Researcher: The target is 6-carboxy-5,6,7,8-tetrahydropterin synthase from Maricaulaceae.

Target sequence: MMLISAQVNIEAAHFTPFGADDDARRQIHGHSYLVRAWVAAEPGVEDLDRLRDDLTTVAQPLDHALLNEVEGLAGPSMEAIADFVAQRLAPLWPGLRKVSVARPTLGYEVIRELV

Starting binder sequence: PIPELQRLFNEARIEKDADTAIGKLAGFFERAGDRRSAQIARAIQEGYRQGASPEKLAAALDALADHNSGEPHEEVRVLTVILINQVKKVVLAQ

This is the structural model for those sequences.
Amino acid sequence: MMLISAQVNIEAAHFTPFGADDDARRQIHGHSYLVRAWVAAEPGVEDLDRLRDDLTTVAQPLDHALLNEVEGLAGPSMEAIADFVAQRLAPLWPGLRKVSVARPTLGYEVIRELV
Amino acid sequence: PIPELQRLFNEARIEKDADTAIGKLAGFFERAGDRRSAQIARAIQEGYRQGASPEKLAAALDALADHNSGEPHEEVRVLTVILINQVKKVVLAQ
Repeated sequence: MMLISAQVNIEAAHFTPFGADDDARRQIHGHSYLVRAWVAAEPGVEDLDRLRDDLTTVAQPLDHALLNEVEGLAGPSMEAIADFVAQRLAPLWPGLRKVSVARPTLGYEVIRELV
Repeated sequence: PIPELQRLFNEARIEKDADTAIGKLAGFFERAGDRRSAQIARAIQEGYRQGASPEKLAAALDALADHNSGEPHEEVRVLTVILINQVKKVVLAQ
């Protein structure tokens, strides 16, 4: 068994979940996220360009978006981004094994594994 | 002054009037110290006032977003491009 992988950078913003009663308590923050996917592939069947293109396509609704307002995204969190991407990539790539979302500037990474 | 830009972003992104939204975008650029982008936003606002088609205004906003995708400061870049796209949605809605 061989794993192939691709990654895409997205840039998105979110605001804190404070109440809607005061703009001073609601801060909008913009971040870069590194989204990676790993797929089980048979030797000679792998298509790295297609994996990268498919990953880019499924992540596109998140890129340059306010995450709090993206339809189909459970919330403005790294784990919600990972779930969003995994749910949309898995039908295209039945061998999908995991998706990660990282914020390199903080060294944080969320990994969603699929069984 | 990231906090000031965050505040201006919040005020501008909820605007539903196209003339006002484009004007607030120009103000965001002025506060960021980006005179050229501010001048372009003001020109787009003037085009709106003179009846330019929503498609032409959206194309100009797309060009502005493409230009600003090269901004080296991460948070300024991310907020700027998102705000331009939000103003474009307002323009295309009316």

Modeller: All structures and outcomes here are computed predictions, and none is confirmed by experiment.

Researcher: What does E75R do, in helix 5 of the binder?

Modeller: Predicted binding is weaker. E75 hydrogen-bonds to the backbone of target G30, and with arginine the model cannot place the binder reliably. A longer, positive side chain probably cannot replace glutamate as a hydrogen-bond acceptor. E75 stays.

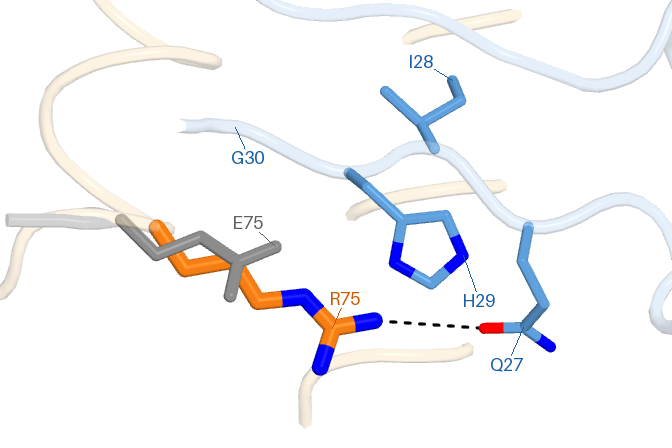
E75R near target Q27, I28, H29 and G30, with the old side chain gray, the new one orange and target residues blue. Throughout, dashed lines are the polar contacts of just the one model drawn; a bond that most other predictions lack is treated as absent in the text.

Researcher: And Q6M, in helix 1?

Modeller: Predicted affinity is about the same, so Q6 stays. Glutamine rests against target I28 and hydrogen-bonds to its backbone and to H29. Methionine gives up those bonds but lies against target Q27 and I28. That nonpolar contact, along with shifts elsewhere, may offset the loss.

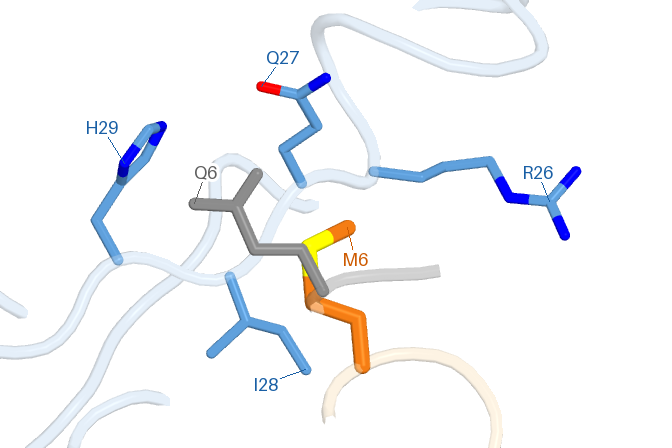
Q6M beside target R26, Q27, I28 and H29.

Researcher: How does V78N fare, in helix 5?

Modeller: This mutant is less likely to bind, by the model, and is dropped. Valine nestles against target E11, A12 and G30, whereas asparagine leaves the binder's placement uncertain. Burying a polar amide there may cost more than it returns.

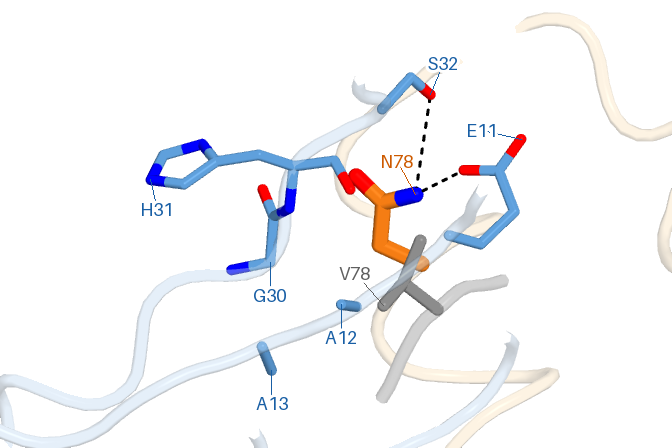
V78N with target E11 to A13 and G30 to S32.

Researcher: What about I82K, one turn further along?

Modeller: Predicted affinity falls, so the starting design stands. I82 sits among target A12, A13, H64 and A65, and no dependable complex emerges with lysine. This alanine-rich patch presumably offers little to compensate a charge removed from water.

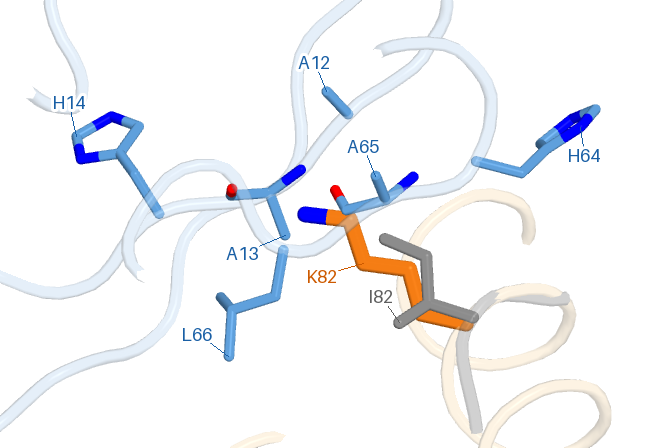
I82K, laid onto the earlier design's pose, near target A12 to H14 and H64 to L66.

Researcher: What happens with E75L+V78S?

Modeller: Predicted binding is weaker, and neither swap is kept. The model finds no convincing arrangement. Leucine cannot make glutamate's hydrogen bond to target G30, and serine brings a hydroxyl where valine meets target E11, A12 and G30. Either change could be responsible.

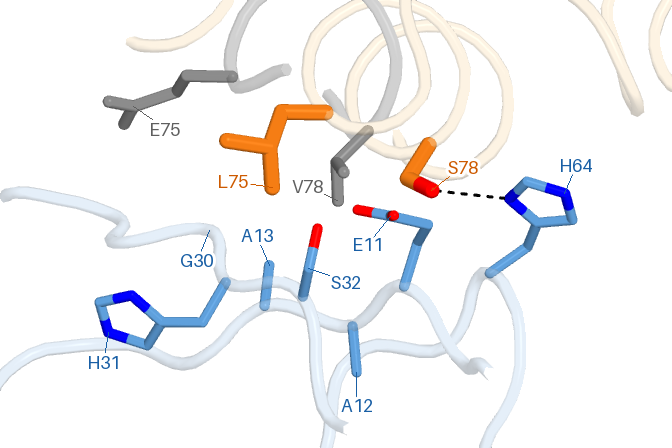
E75L+V78S with target E11 to A13, G30 to S32 and H64.

Researcher: And V78F?

Modeller: By the model, it is less likely to bind than the start and is set aside. Valine's fit against target E11, A12 and G30 gives way to an unresolved placement. Phenylalanine is also nonpolar, so the likely problem is a ring too bulky to sit this close to the target's strands.

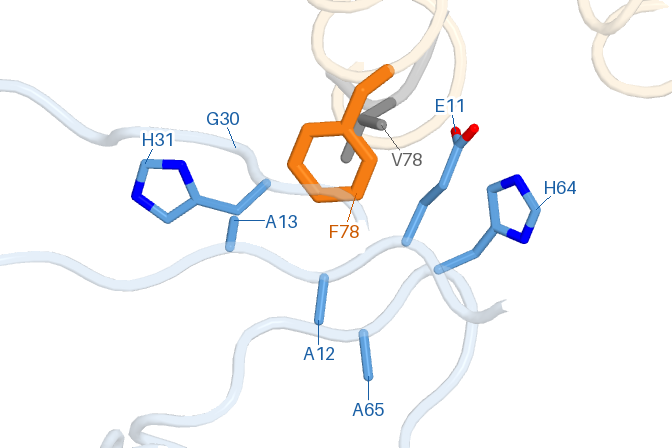
V78F among target E11 to A13, G30, H31, H64 and A65.

Researcher: What does F9I do, in helix 1?

Modeller: Predicted binding is stronger, making this the best design so far. Both side chains touch target I28, so that contact alone does not explain it. The smaller, branched isoleucine may let the helices settle differently. Binder R13 gains contact with target F15, and binder N85 hydrogen-bonds to the backbone of target H64, although binder Q6 loses its bond to target H29.

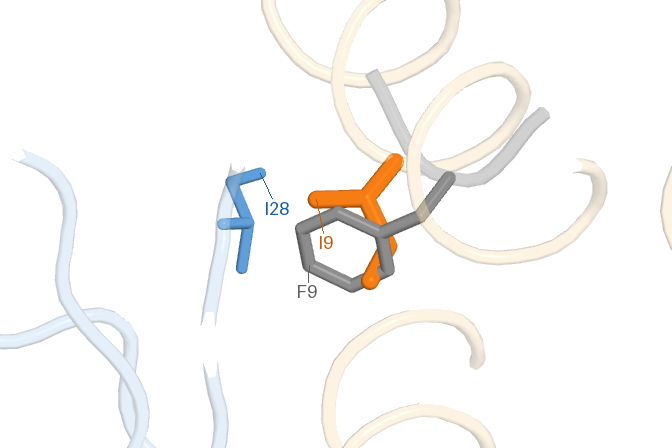
F9I beside target I28.

Researcher: With F9I carried forward, what comes of V78A?

Modeller: Predicted affinity rises, and F9I+V78A becomes the best design so far. Where valine touches target E11, A12 and G30, alanine lies against G30 and H31. Binder E74 also meets target H31 and bonds to the backbone of S32 instead of its side chain. Given the asparagine and phenylalanine results, I infer that a small nonpolar group lets helix 5 sit most comfortably on the strands.

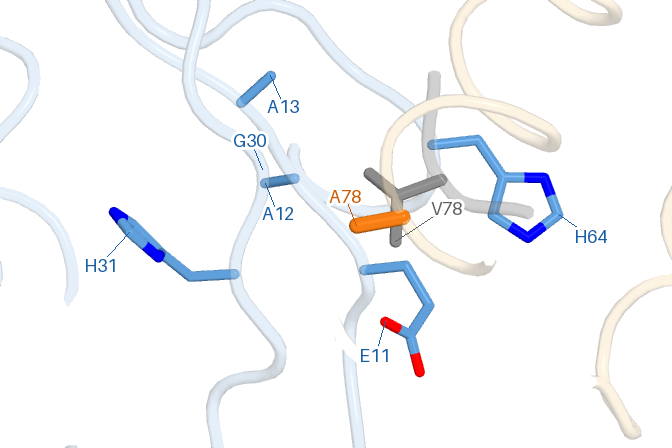
V78A with target E11 to A13, G30, H31 and H64.

Researcher: How about R13W, in helix 1?

Modeller: Predicted binding is much weaker, so R13 stays. Arginine leans on target L66 and forms a salt bridge with target E69. Tryptophan reaches both residues but cannot pair with the negative charge, which suggests that the salt bridge matters more than covering the surface.

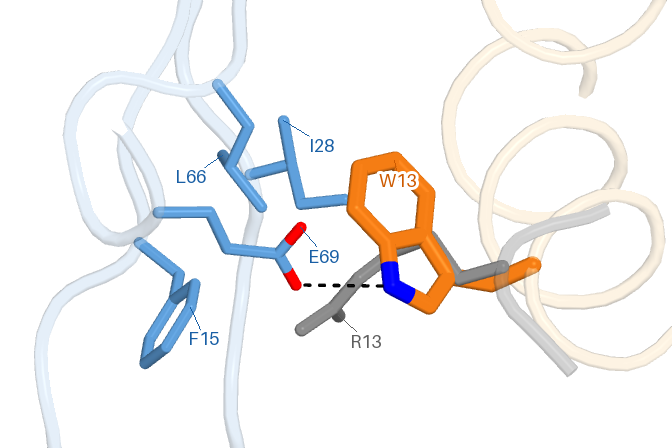
R13W near target F15, I28, L66 and E69.

Researcher: And Q6Y+R77H, across helices 1 and 5?

Modeller: The mutant is far less likely to bind, by the model, and is discarded. Beforehand, Q6 touches target Q27 and bonds to the I28 backbone, while R77 makes a salt bridge with target E11 and a hydrogen bond to S32. Afterwards there is no trustworthy placement. Histidine, shorter and mostly neutral, probably cannot keep the bridge, but tyrosine's bulk could also contribute.

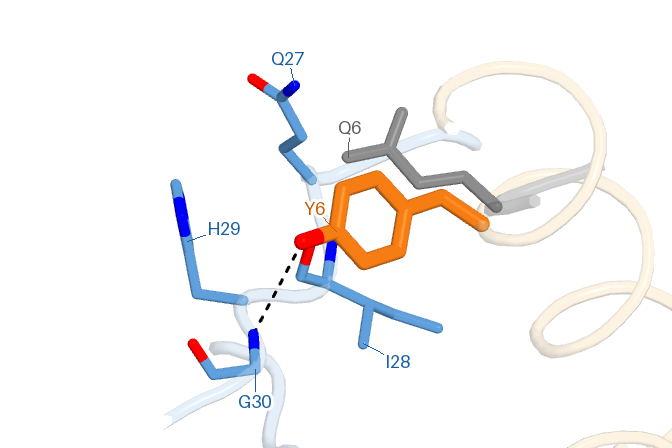
The Q6Y swap beside target Q27, I28, H29 and G30.

Researcher: What about K89Y, late in helix 5?

Modeller: Predicted affinity falls, and K89 is retained. Neither side chain contacts the target consistently. Elsewhere, binder E75 loses a hydrogen bond to target H29, while binder I82 gains contact with target L66. The effect may be indirect, and the contacts give no clear cause.

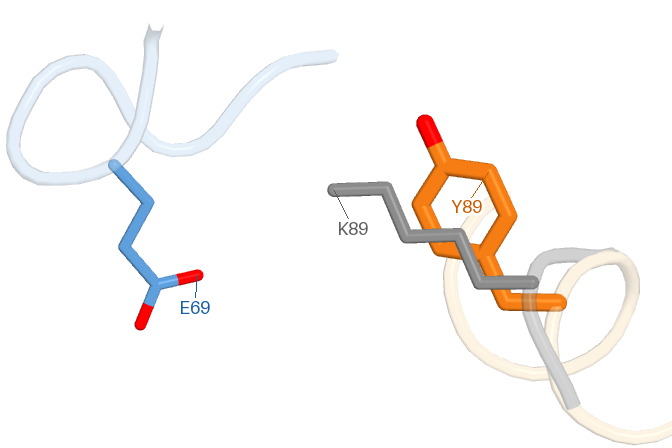
K89Y with target E69.

Researcher: What does S69L+I82V give, in helices 4 and 5?

Modeller: Much stronger predicted binding, so both swaps join the best design so far. Binder S69 only grazes target H64, and leucine just brushes H64 and E11. V82 keeps isoleucine's target neighbours, A12, A13, H64 and A65, while binder R13 regains contact with target F15. A smaller valine may seat the helix better, or leucine may stabilise helix 4, but neither swap can be credited alone.

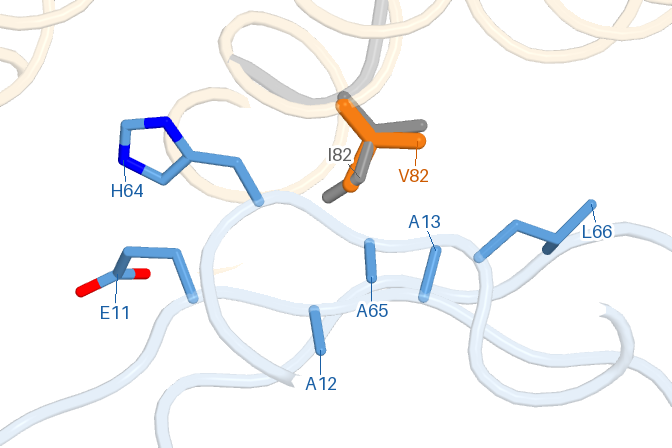
The I82V swap among target E11 to A13 and H64 to L66.

Researcher: On that background, how does Q6N+L79F do?

Modeller: Predicted binding is weaker, so Q6 and L79 stay. N6 keeps glutamine's contacts with target I28 and adds a bond to the R26 backbone. F79 meets target I28, H29 and G30, as leucine does. However, binder E75 loses its hydrogen bonds to target H29 and G30. The shorter amide or the larger ring may shift that region, at a cost the new contacts do not repay.

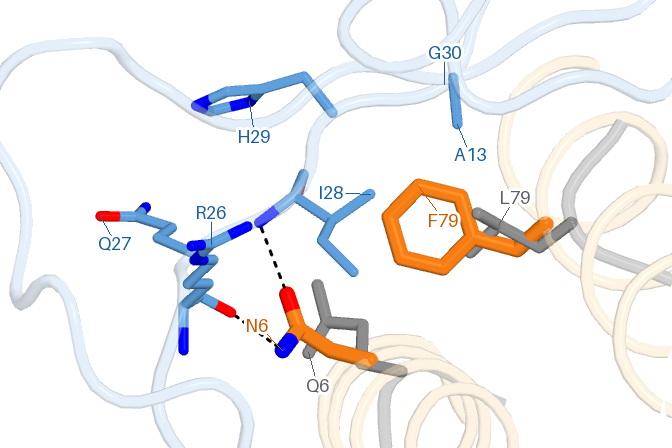
Q6N+L79F with target A13 and R26 to G30.

Researcher: And A65Q+A78K, in the binder's helices 4 and 5?

Modeller: Predicted affinity falls sharply, and the pair is dropped. Binder A65 skims target H64 and A78 fits against target G30 and H31, but the mutant cannot be positioned with confidence. A long, charged lysine would conflict with the apparent preference for small nonpolar groups at 78, though glutamine's share is unknown.

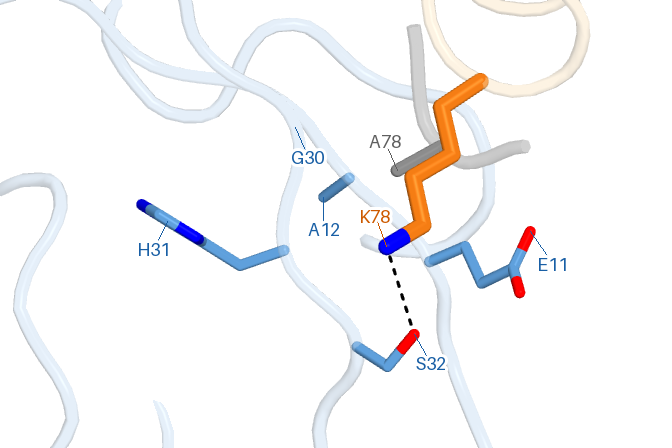
The A78K swap near target E11, A12, G30, H31 and S32.

Researcher: What does the binder swap A65I do by itself?

Modeller: Predicted binding is essentially unchanged, so alanine stays. Isoleucine turns a glancing contact with target H64 into a fuller one, but extra nonpolar contact at this edge seems to add little.

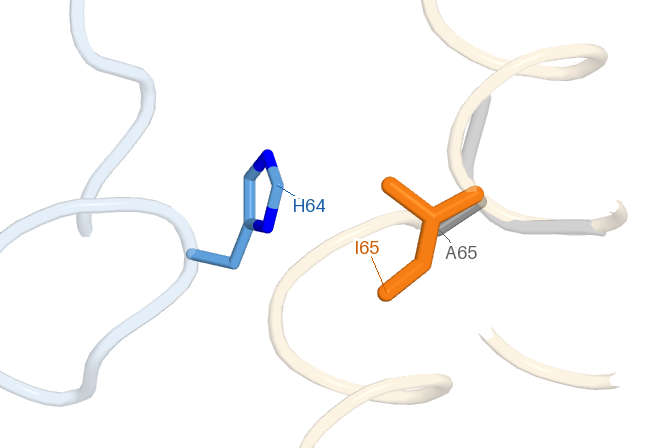
A65I beside target H64.

Researcher: How about R36E+V81F, in helices 3 and 5?

Modeller: The model rates it less likely to bind, and neither swap is carried forward. Position 36 has no lasting target contact with either charge, and F81 touches target E11 and H64 just as valine does. The ring might crowd them, or the charge reversal might act indirectly. The contacts do not settle it.

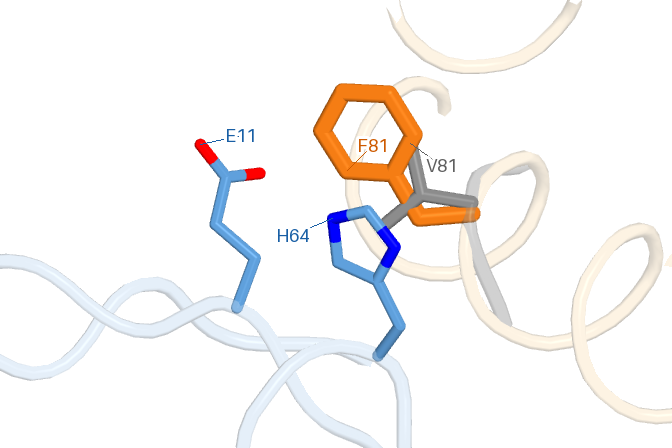
The V81F swap with target E11 and H64.

Researcher: And H67R, in helix 4?

Modeller: Predicted affinity holds about level, and H67 stays. Neither residue engages the target steadily, which may explain the tolerance. Binder R13 gains some contact with target E69, without evident benefit.

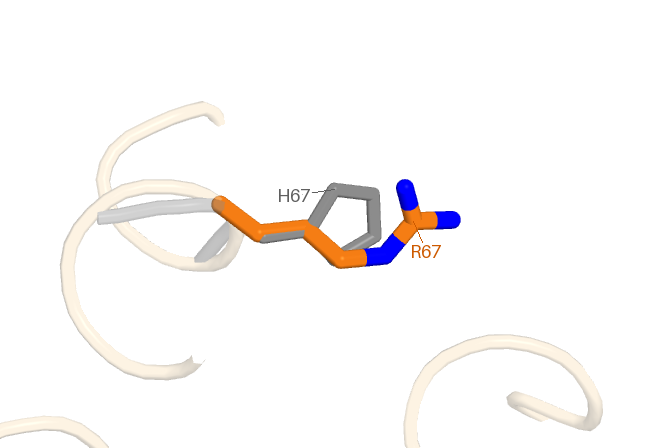
H67R, with no target residue close enough to be drawn.

Researcher: Which design is best overall?

Modeller: F9I+S69L+V78A+I82V, which has a confidently modelled interface and much stronger predicted binding than the start.

Its sequence is: PIPELQRLINEARIEKDADTAIGKLAGFFERAGDRRSAQIARAIQEGYRQGASPEKLAAALDALADHNLGEPHEEVRALTVVLINQVKKVVLAQ

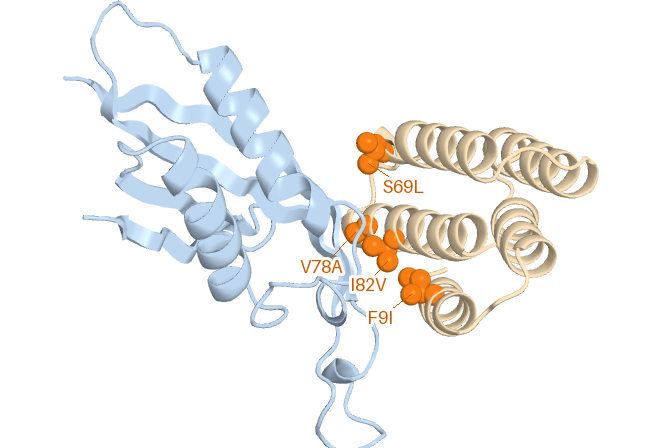
The whole final complex, with the target pale blue, the binder pale orange and side chains that differ from the start as orange spheres.

Researcher: What does this target want from a binder?

Modeller: The predictions favor a compact nonpolar face on helix 5. Position 78 does best with alanine against target G30 and H31. Around it are aliphatic side chains of modest size: L79 on target I28 to G30, V81 on target E11 and H64, and V82 on target A12, A13, H64 and A65. The support for V82 comes only together with binder L69. On helix 1, isoleucine at 9 is preferred to phenylalanine beside target I28.

Polar contacts surround that face. The model favors arginine at 13 for the salt bridge to target E69, and glutamate at 75 for hydrogen bonds to target H29 and G30. Binder R77 pairs with target E11, though its contribution is not isolated. Binder E74 bonds to target S32 and T105, and binder N85 to the backbone of target H64, but neither is varied. Binder Q6 bonds to the backbone of target I28, yet methionine is tolerated there in the starting design.

The predictions argue against bulky or polar residues at 78, lysine at 82, tyrosine at 89, a reversed charge at 75 and loss of the charge at 13. Aromatic swaps at 6, 77, 79 and 81 also accompany weaker predicted binding, although each is seen only alongside another swap.